The target is an SCP2 domain-containing protein from Bacillaceae: MTEIGEIFQRIGGKLKADPSLTKGLAAVYQFQFHDDGSVFQLILNGENSRIEKKEAESPQCTLVMTKEDFIRMTEGNLNGTKAFMSGRLKIKGDMGLALKLQDLFASFRKAANG

Our starting binder is a nanobody, numbered sequentially along its chain: QLQLVESGGGLVQAGGSLRLSCTASGFTDAMGWFRQGPGKEREFVASIFRAINKIYYADSVKGRFTISRDNAKNTLYLQMNSLKSEDTAVYYCAAARYDYSDGGEYHSYWGKGTRVTVSS

This is the structural model for those sequences.
Amino acid sequence: MTEIGEIFQRIGGKLKADPSLTKGLAAVYQFQFHDDGSVFQLILNGENSRIEKKEAESPQCTLVMTKEDFIRMTEGNLNGTKAFMSGRLKIKGDMGLALKLQDLFASFRKAANG
Amino acid sequence: QLQLVESGGGLVQAGGSLRLSCTASGFTDAMGWFRQGPGKEREFVASIFRAINKIYYADSVKGRFTISRDNAKNTLYLQMNSLKSEDTAVYYCAAARYDYSDGGEYHSYWGKGTRVTVSS
Repeated sequence: MTEIGEIFQRIGGKLKADPSLTKGLAAVYQFQFHDDGSVFQLILNGENSRIEKKEAESPQCTLVMTKEDFIRMTEGNLNGTKAFMSGRLKIKGDMGLALKLQDLFASFRKAANG
Repeated sequence: QLQLVESGGGLVQAGGSLRLSCTASGFTDAMGWFRQGPGKEREFVASIFRAINKIYYADSVKGRFTISRDNAKNTLYLQMNSLKSEDTAVYYCAAARYDYSDGGEYHSYWGKGTRVTVSS
């Protein structure tokens, strides 16, 4: 079990427990990790929101990054704008969805503390 | 082959102001400023995203620096007010542009930088 897998599993659990964490956003986010080529999807669809360890649906926004940077992002310790503008974080597809991701992860962190 | 050319750097006294410019050779989806002080890593200063008109600032410059752009001229500006010695750095213009080939992704581009020195 990778640390990434545990993080995604916790997010999935939080979404199942409280679908309102998505704030009405319906989207398919894909995360591609340079480290080993692994792929995860965060599928936001209200009560049907889920995590997939594969390309289960056609993604609207794909983030290509390291696992370390993903961990920092989920902790609020990665400046996503800095990472993107410097080329460290690669984005494919909808930039608007990528920009909403920071607020989304902030919501997940609050749920963990609440 | 997007090219970015910065200008406006120079020597200024603490408390003073300076305006940086960066002209892009073509369309950009986002532009921003980074800076690198002596012996430090390059750090984010500010950015502006075209499509959603979203602006971001580093905490250290918030309230003192203003980023803006003239889309017709493909030019980015950074108005720097209330300058401090800690603002001394080489300032780099950065841009991101969407490449539609091969499924599409954003690519990053950098200028050569312009030096700002804030004297006490």

All the structures and outcomes we discuss are computed predictions, and none has been tested by experiment.

## Variant 1: Ser108Ile

We begin with binder Ser108, which hydrogen-bonds to the target backbone at Phe84, Met85 and Gly87. For the Ser108Ile variant, we'd expect binding to be far stronger than the starting design's. Isoleucine gives up those bonds and packs against target Phe84 and Met85, suggesting that covering this greasy patch is worth more. This becomes the running best.

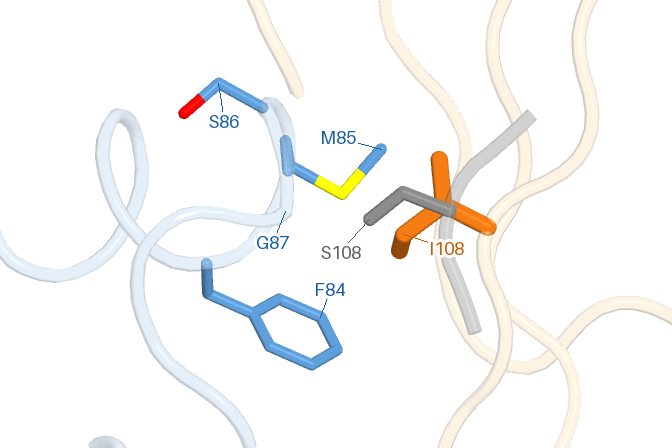
Ser108Ile, with the old side chain gray, the new one orange, and target Phe84, Met85, Ser86 and Gly87 blue. The close-ups each come from a single predicted structure, whose polar contacts are dashed; the text follows the consensus of the predictions, so the two can differ.

## Variant 2: Ile52Val

Binder Ile52 rests on target Leu99. Should the binder carry Ile52Val, its predicted affinity holds about steady. The shorter valine makes no lasting target contact, so isoleucine's contact probably contributes little. The running best stays as it is.

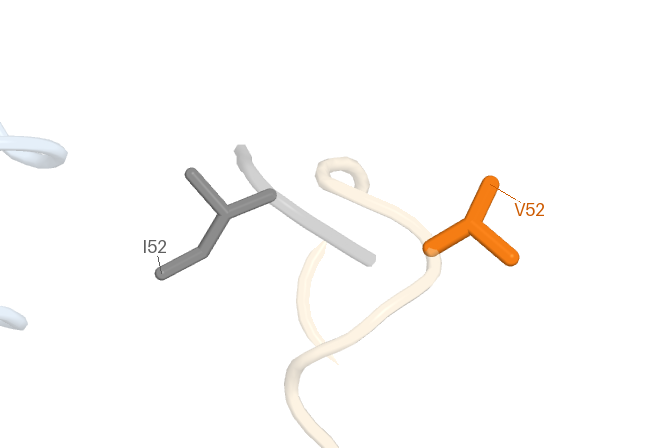
Ile52Val, with the old binder laid onto the new pose and no target residue near enough to draw.

## Variant 3: Tyr106Leu

Binder Tyr106 lies against target Phe84, Ile91 and Met95, pairs backbones with Ile91, and hydrogen-bonds to the Gly93 backbone. For the binder carrying Tyr106Leu, the modelled association is heavily disfavored relative to the running best. No reliable pose emerges. Leucine presumably cannot span the target's helices and strand as the aromatic side chain does.

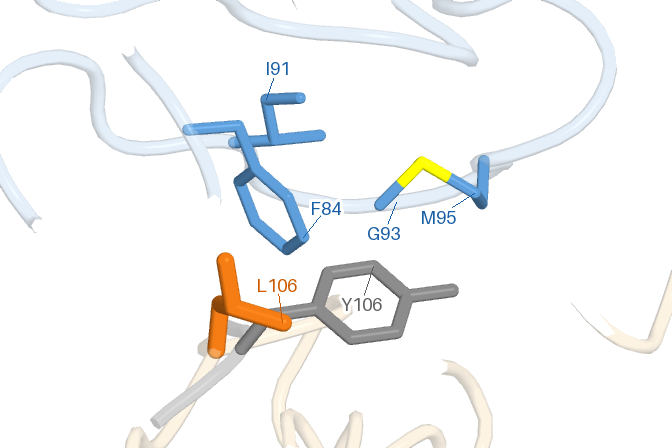
Tyr106Leu laid onto the earlier design's pose, with target Phe84, Ile91, Gly93 and Met95.

## Variant 4: Phe49Trp

Binder Phe49 sits among target Thr81, Phe84, Met85, Met95 and Leu99. For the Phe49Trp variant, we'd expect binding to be much weaker than the running best's. The complex cannot be modelled with confidence, perhaps because the larger ring overfills this hydrophobic site.

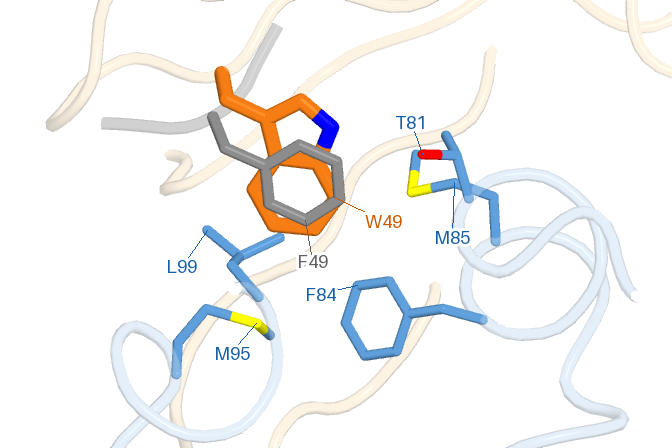
Phe49Trp with target Thr81, Phe84, Met85, Met95 and Leu99.

## Variant 5: Ser47Gly

Binder Ser47 only grazes target Thr81 and Met85. Should the binder carry Ser47Gly, its predicted affinity falls sharply. Its placement on the target becomes uncertain, which such light contacts don't explain. Glycine may loosen the strand leading to binder Phe49.

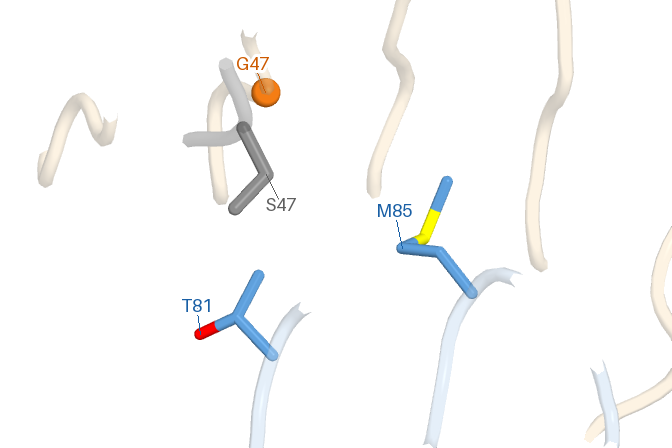
Ser47Gly beside target Thr81 and Met85.

## Variant 6: Thr28Ala

Binder Thr28 has no persistent contact with the target. With Thr28Ala, the computed association is disfavored relative to the running best. Alanine makes no lasting contact either, so the interface offers us no explanation.

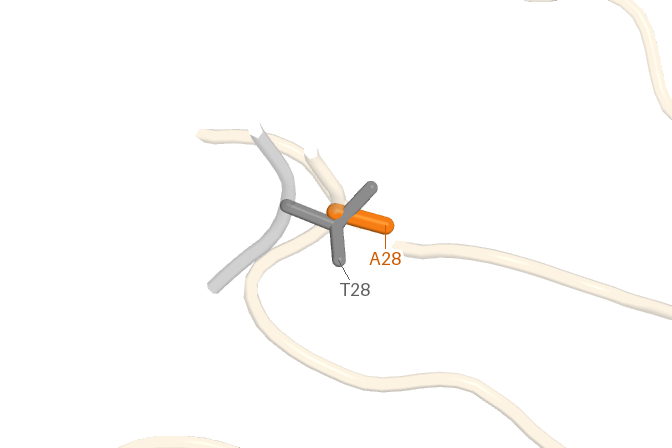
Thr28Ala, with no target residue close enough to show.

## Variant 7: Ala30Leu

In the running best, binder Ala30 just brushes target Met85. For the Ala30Leu variant, we'd expect weaker binding. Leucine reaches target Phe84 and Met85, and binder Lys54 gains a salt bridge to target Asp103. But binder Phe49 loses those same two hydrophobic partners, and binder Phe34 loses target Ser86. The new packing seems to displace better packing.

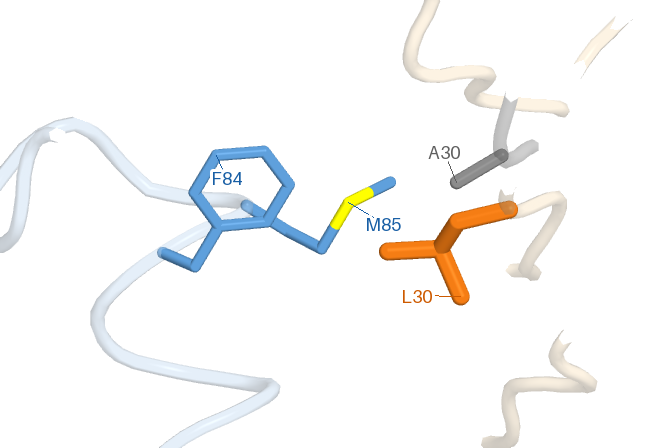
Ala30Leu with target Phe84 and Met85.

## Variant 8: Gly32Asn

Binder Gly32 makes only glancing contact with target Met85. Should the binder carry Gly32Asn, its affinity is predicted to fall. Asparagine presses on Met85, while binder Phe34, Phe44 and Phe49 lose target Ser86, Lys82 and Phe84, respectively. A side chain here may wedge the surfaces apart.

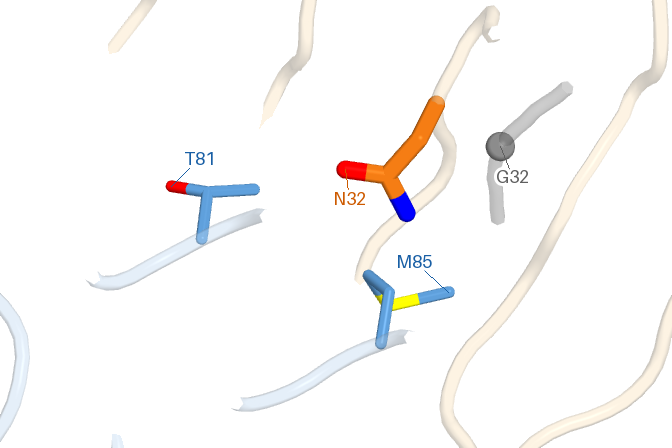
Gly32Asn near target Thr81 and Met85.

## Variant 9: Gly32Val

Now the same glycine, at the edge of target Met85, becomes valine. For the binder carrying Gly32Val, the modelled association is less favorable than the running best's. Valine meets target Thr81 and Met85, but despite gains nearby, the contacts lost with asparagine disappear again. Since polar and nonpolar replacements behave alike, bulk is the likely problem.

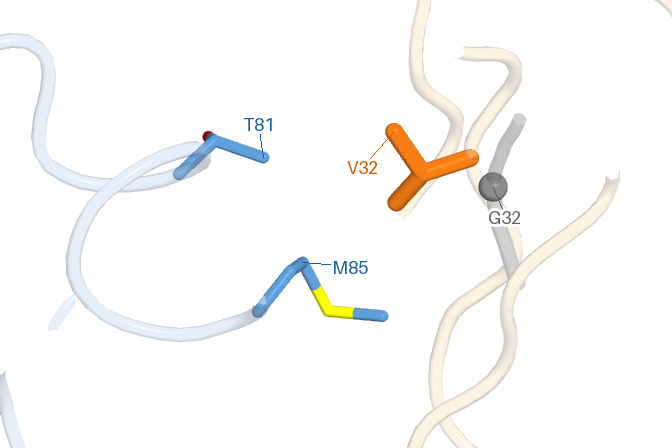
Gly32Val near target Thr81 and Met85.

## Variant 10: Ile108Met

We return to binder Ile108, which covers target Phe84 and Met85. For the Ile108Met variant, we'd expect binding to be far weaker than the running best's. Methionine keeps only Met85. Hydrophobicity alone appears insufficient, and isoleucine's compact, branched shape probably fits better against Phe84.

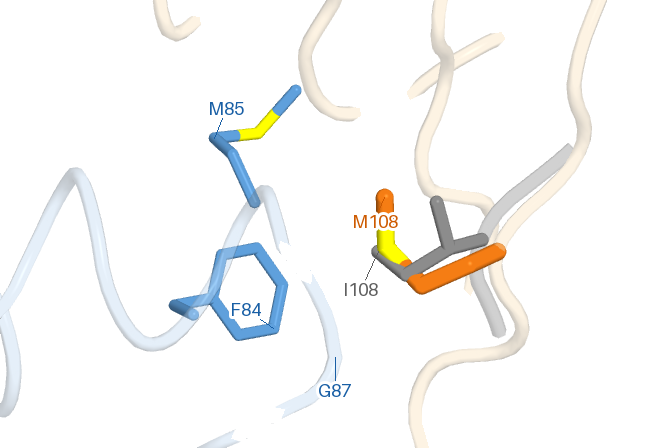
Ile108Met with target Phe84, Met85 and Gly87.

## Variant 11: Tyr98Lys

Binder Tyr98 leans on target Gly93 and hydrogen-bonds to its backbone. Should the binder carry Tyr98Lys, its predicted affinity rises. Lysine keeps both interactions, binder Gly104 adds a backbone-to-backbone hydrogen bond with target Gly93, and binder Glu105 settles against target Lys92. The slimmer side chain may let the binder's loop sit closer. We carry Lys98 forward alongside Ile108.

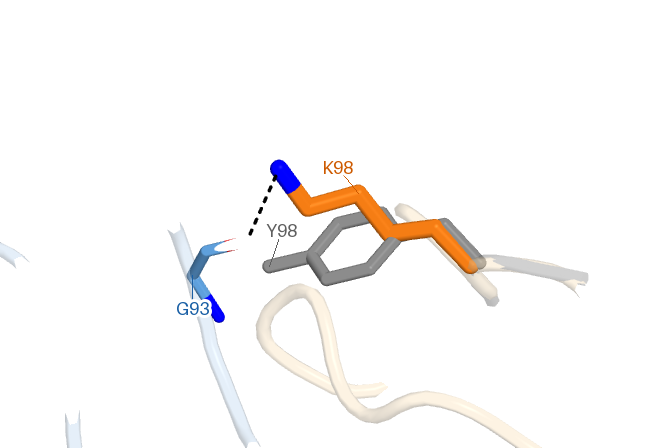
Tyr98Lys beside target Gly93.

## Variant 12: Glu105Ile

Binder Glu105 now lies against target Lys92. For the binder carrying Glu105Ile, the computed association is favored over the running best. Isoleucine only skims target Lys90, Ile91 and Lys92, so contacts don't account for the gain. Its preference for an extended backbone might steady neighboring binder Tyr106. We keep this mutation too.

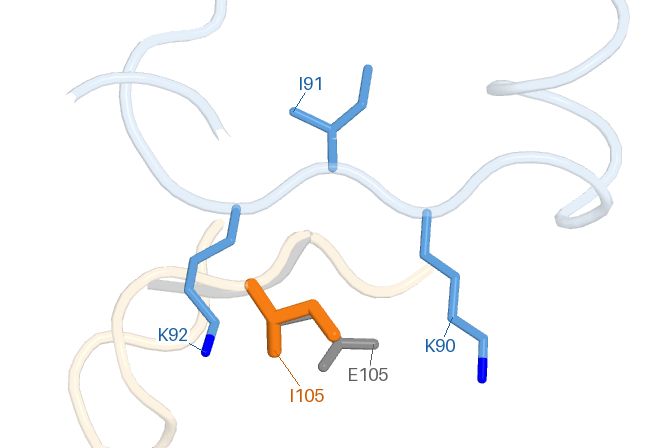
Glu105Ile with target Lys90, Ile91 and Lys92.

## Variant 13: Ala95Ile

Binder Ala95 scarcely reaches target Met85. For the Ala95Ile variant, we'd expect much weaker binding than the running best's. Isoleucine finds no steady target partner. Binder Ile105 picks up target Lys90, while binder Lys98 stops packing against target Gly93, hinting that the added bulk shifts the loop.

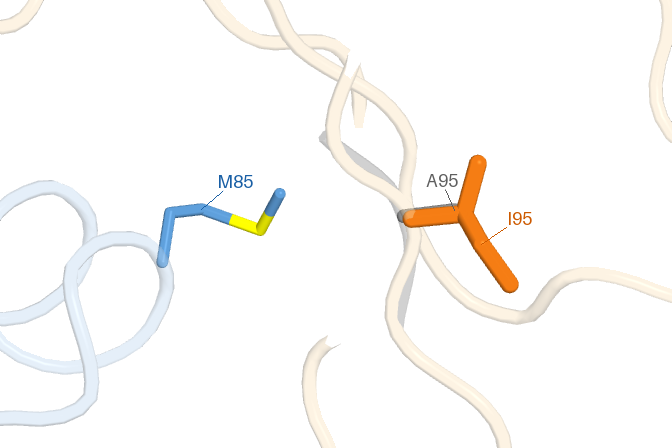
Ala95Ile near target Met85.

## Variant 14: Phe49Ile

Recall that binder Phe49 contacts target Thr81, Phe84, Met85, Met95 and Leu99. Should the binder carry Phe49Ile, its predicted affinity drops steeply. Isoleucine retains only Leu99. Binder Ala51 also loses target Met95, and binder Tyr106 its hydrogen bond to target Gly93. Together with the tryptophan result, this suggests the site needs a ring of phenylalanine's size.

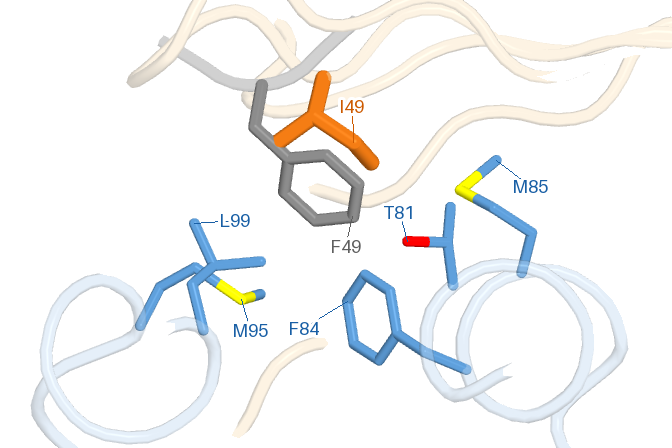
Phe49Ile with target Thr81, Phe84, Met85, Met95 and Leu99.

## Variant 15: Ala30Arg

Here binder Ala30, lightly touching target Met85, becomes arginine. With Ala30Arg, the modelled association is strongly disfavored relative to the running best. Arginine hydrogen-bonds to target Thr81 and lies across Thr81, Phe84 and Met85. These are exactly the partners binder Phe49 loses, so the two side chains appear to compete.

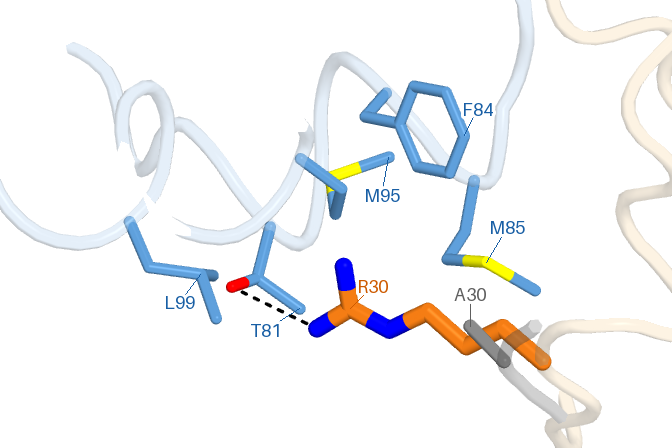
Ala30Arg with target Thr81, Phe84, Met85, Met95 and Leu99.

## Variant 16: Ala30Ile

Next, isoleucine replaces that same alanine at the fringe of target Met85. For the Ala30Ile variant, we'd expect binding to be far weaker than the running best's. Isoleucine contacts target Phe84, Met85 and Met95, while binder Phe49 loses the first two and binder Ala51 the third. Every larger residue tried here seems to crowd out Phe49.

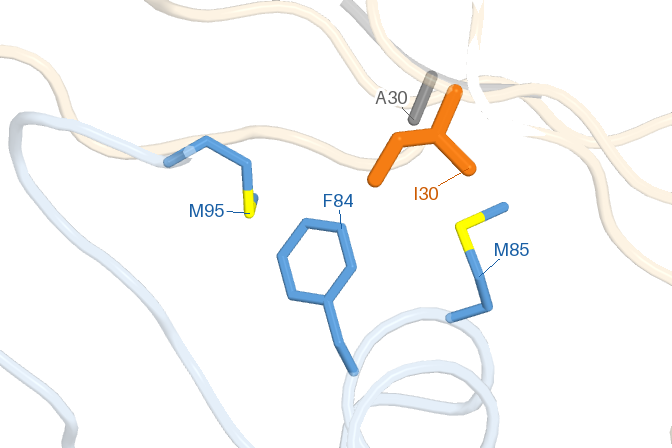
Ala30Ile with target Phe84, Met85 and Met95.

## Variant 17: Ala94Ile

Binder Ala94 has only marginal contact with target Met85. Should the binder carry Ala94Ile, its predicted affinity stays about level. Isoleucine packs against Met85 and leaves the other contacts intact, so there is apparently room here but little to gain. The running best keeps alanine.

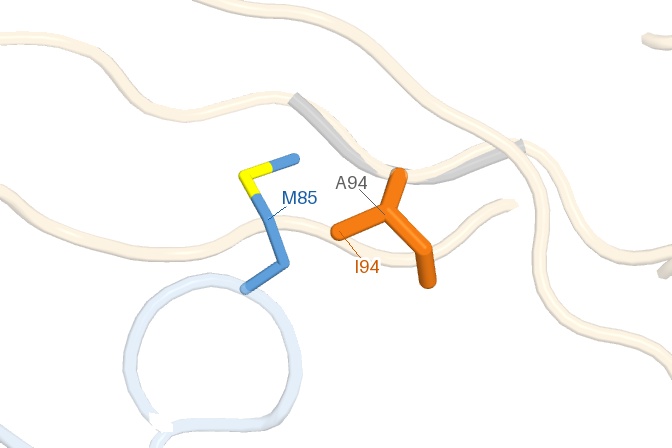
Ala94Ile beside target Met85.

## Variant 18: Ala96Val

Binder Ala96 sits against target Phe84. For the binder carrying Ala96Val, the computed association is far less favorable than the running best's. Valine touches both target Phe84 and Met85, but binder Ile108 loses Phe84. We saw that loss with Ile108Met too, which suggests this particular contact matters.

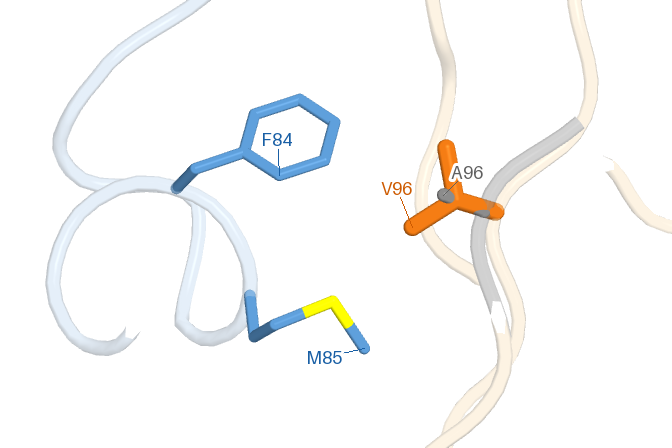
Ala96Val with target Phe84 and Met85.

## Variant 19: Ile52Leu

Binder Ile52 still rests on target Leu99 alone. For the Ile52Leu variant, we'd expect binding to be stronger than the running best's. Leucine reaches target Gly96, Leu99 and Lys100, and binder Lys54 joins it on Leu99. Branching farther from the backbone probably lets leucine cover helix surface that isoleucine and valine miss. This becomes the running best.

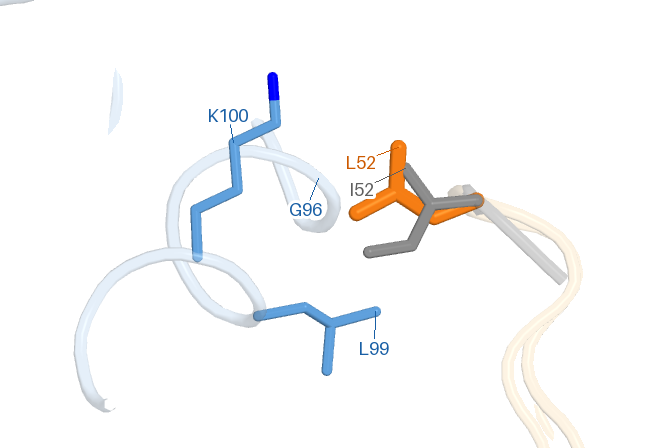
Ile52Leu with target Gly96, Leu99 and Lys100.

## What the target asks of a binder

The best design overall carries Ile52Leu/Tyr98Lys/Glu105Ile/Ser108Ile. Its interface is confidently modelled, and its predicted binding is far stronger than the starting design's.

Here is its sequence: QLQLVESGGGLVQAGGSLRLSCTASGFTDAMGWFRQGPGKEREFVASIFRALNKIYYADSVKGRFTISRDNAKNTLYLQMNSLKSEDTAVYYCAAARKDYSDGGIYHIYWGKGTRVTVSS

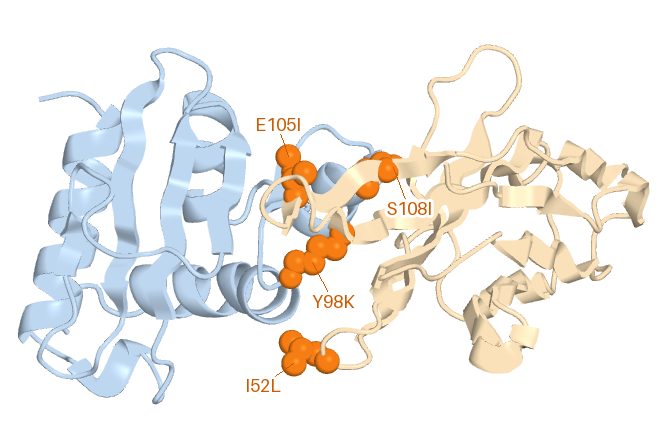
The whole final complex, with the target pale blue, the binder pale orange, and side chains that differ from the start as orange spheres.

The predictions favor closely fitted hydrophobic cover for the target's helical patch of Phe84, Met85, Met95 and Leu99. On the binder, that means phenylalanine at 49, tyrosine at 106, isoleucine at 108 and leucine at 52, with Phe34, Phe44, Tyr56 and Trp110 supplying aromatic contacts around them.

They also favor hydrogen bonds to the target backbone at Ile91 and Gly93. The binder loop that makes them fares better with flexible lysine at 98 and with isoleucine in place of glutamate at 105.

Finally, they favor keeping binder Ala30, Gly32, Ala95 and Ala96 small, and retaining Ser47 and Thr28 for less obvious reasons. The main thing to avoid is bulk that gains a contact of its own while pushing binder Phe49 or Ile108 off target Phe84.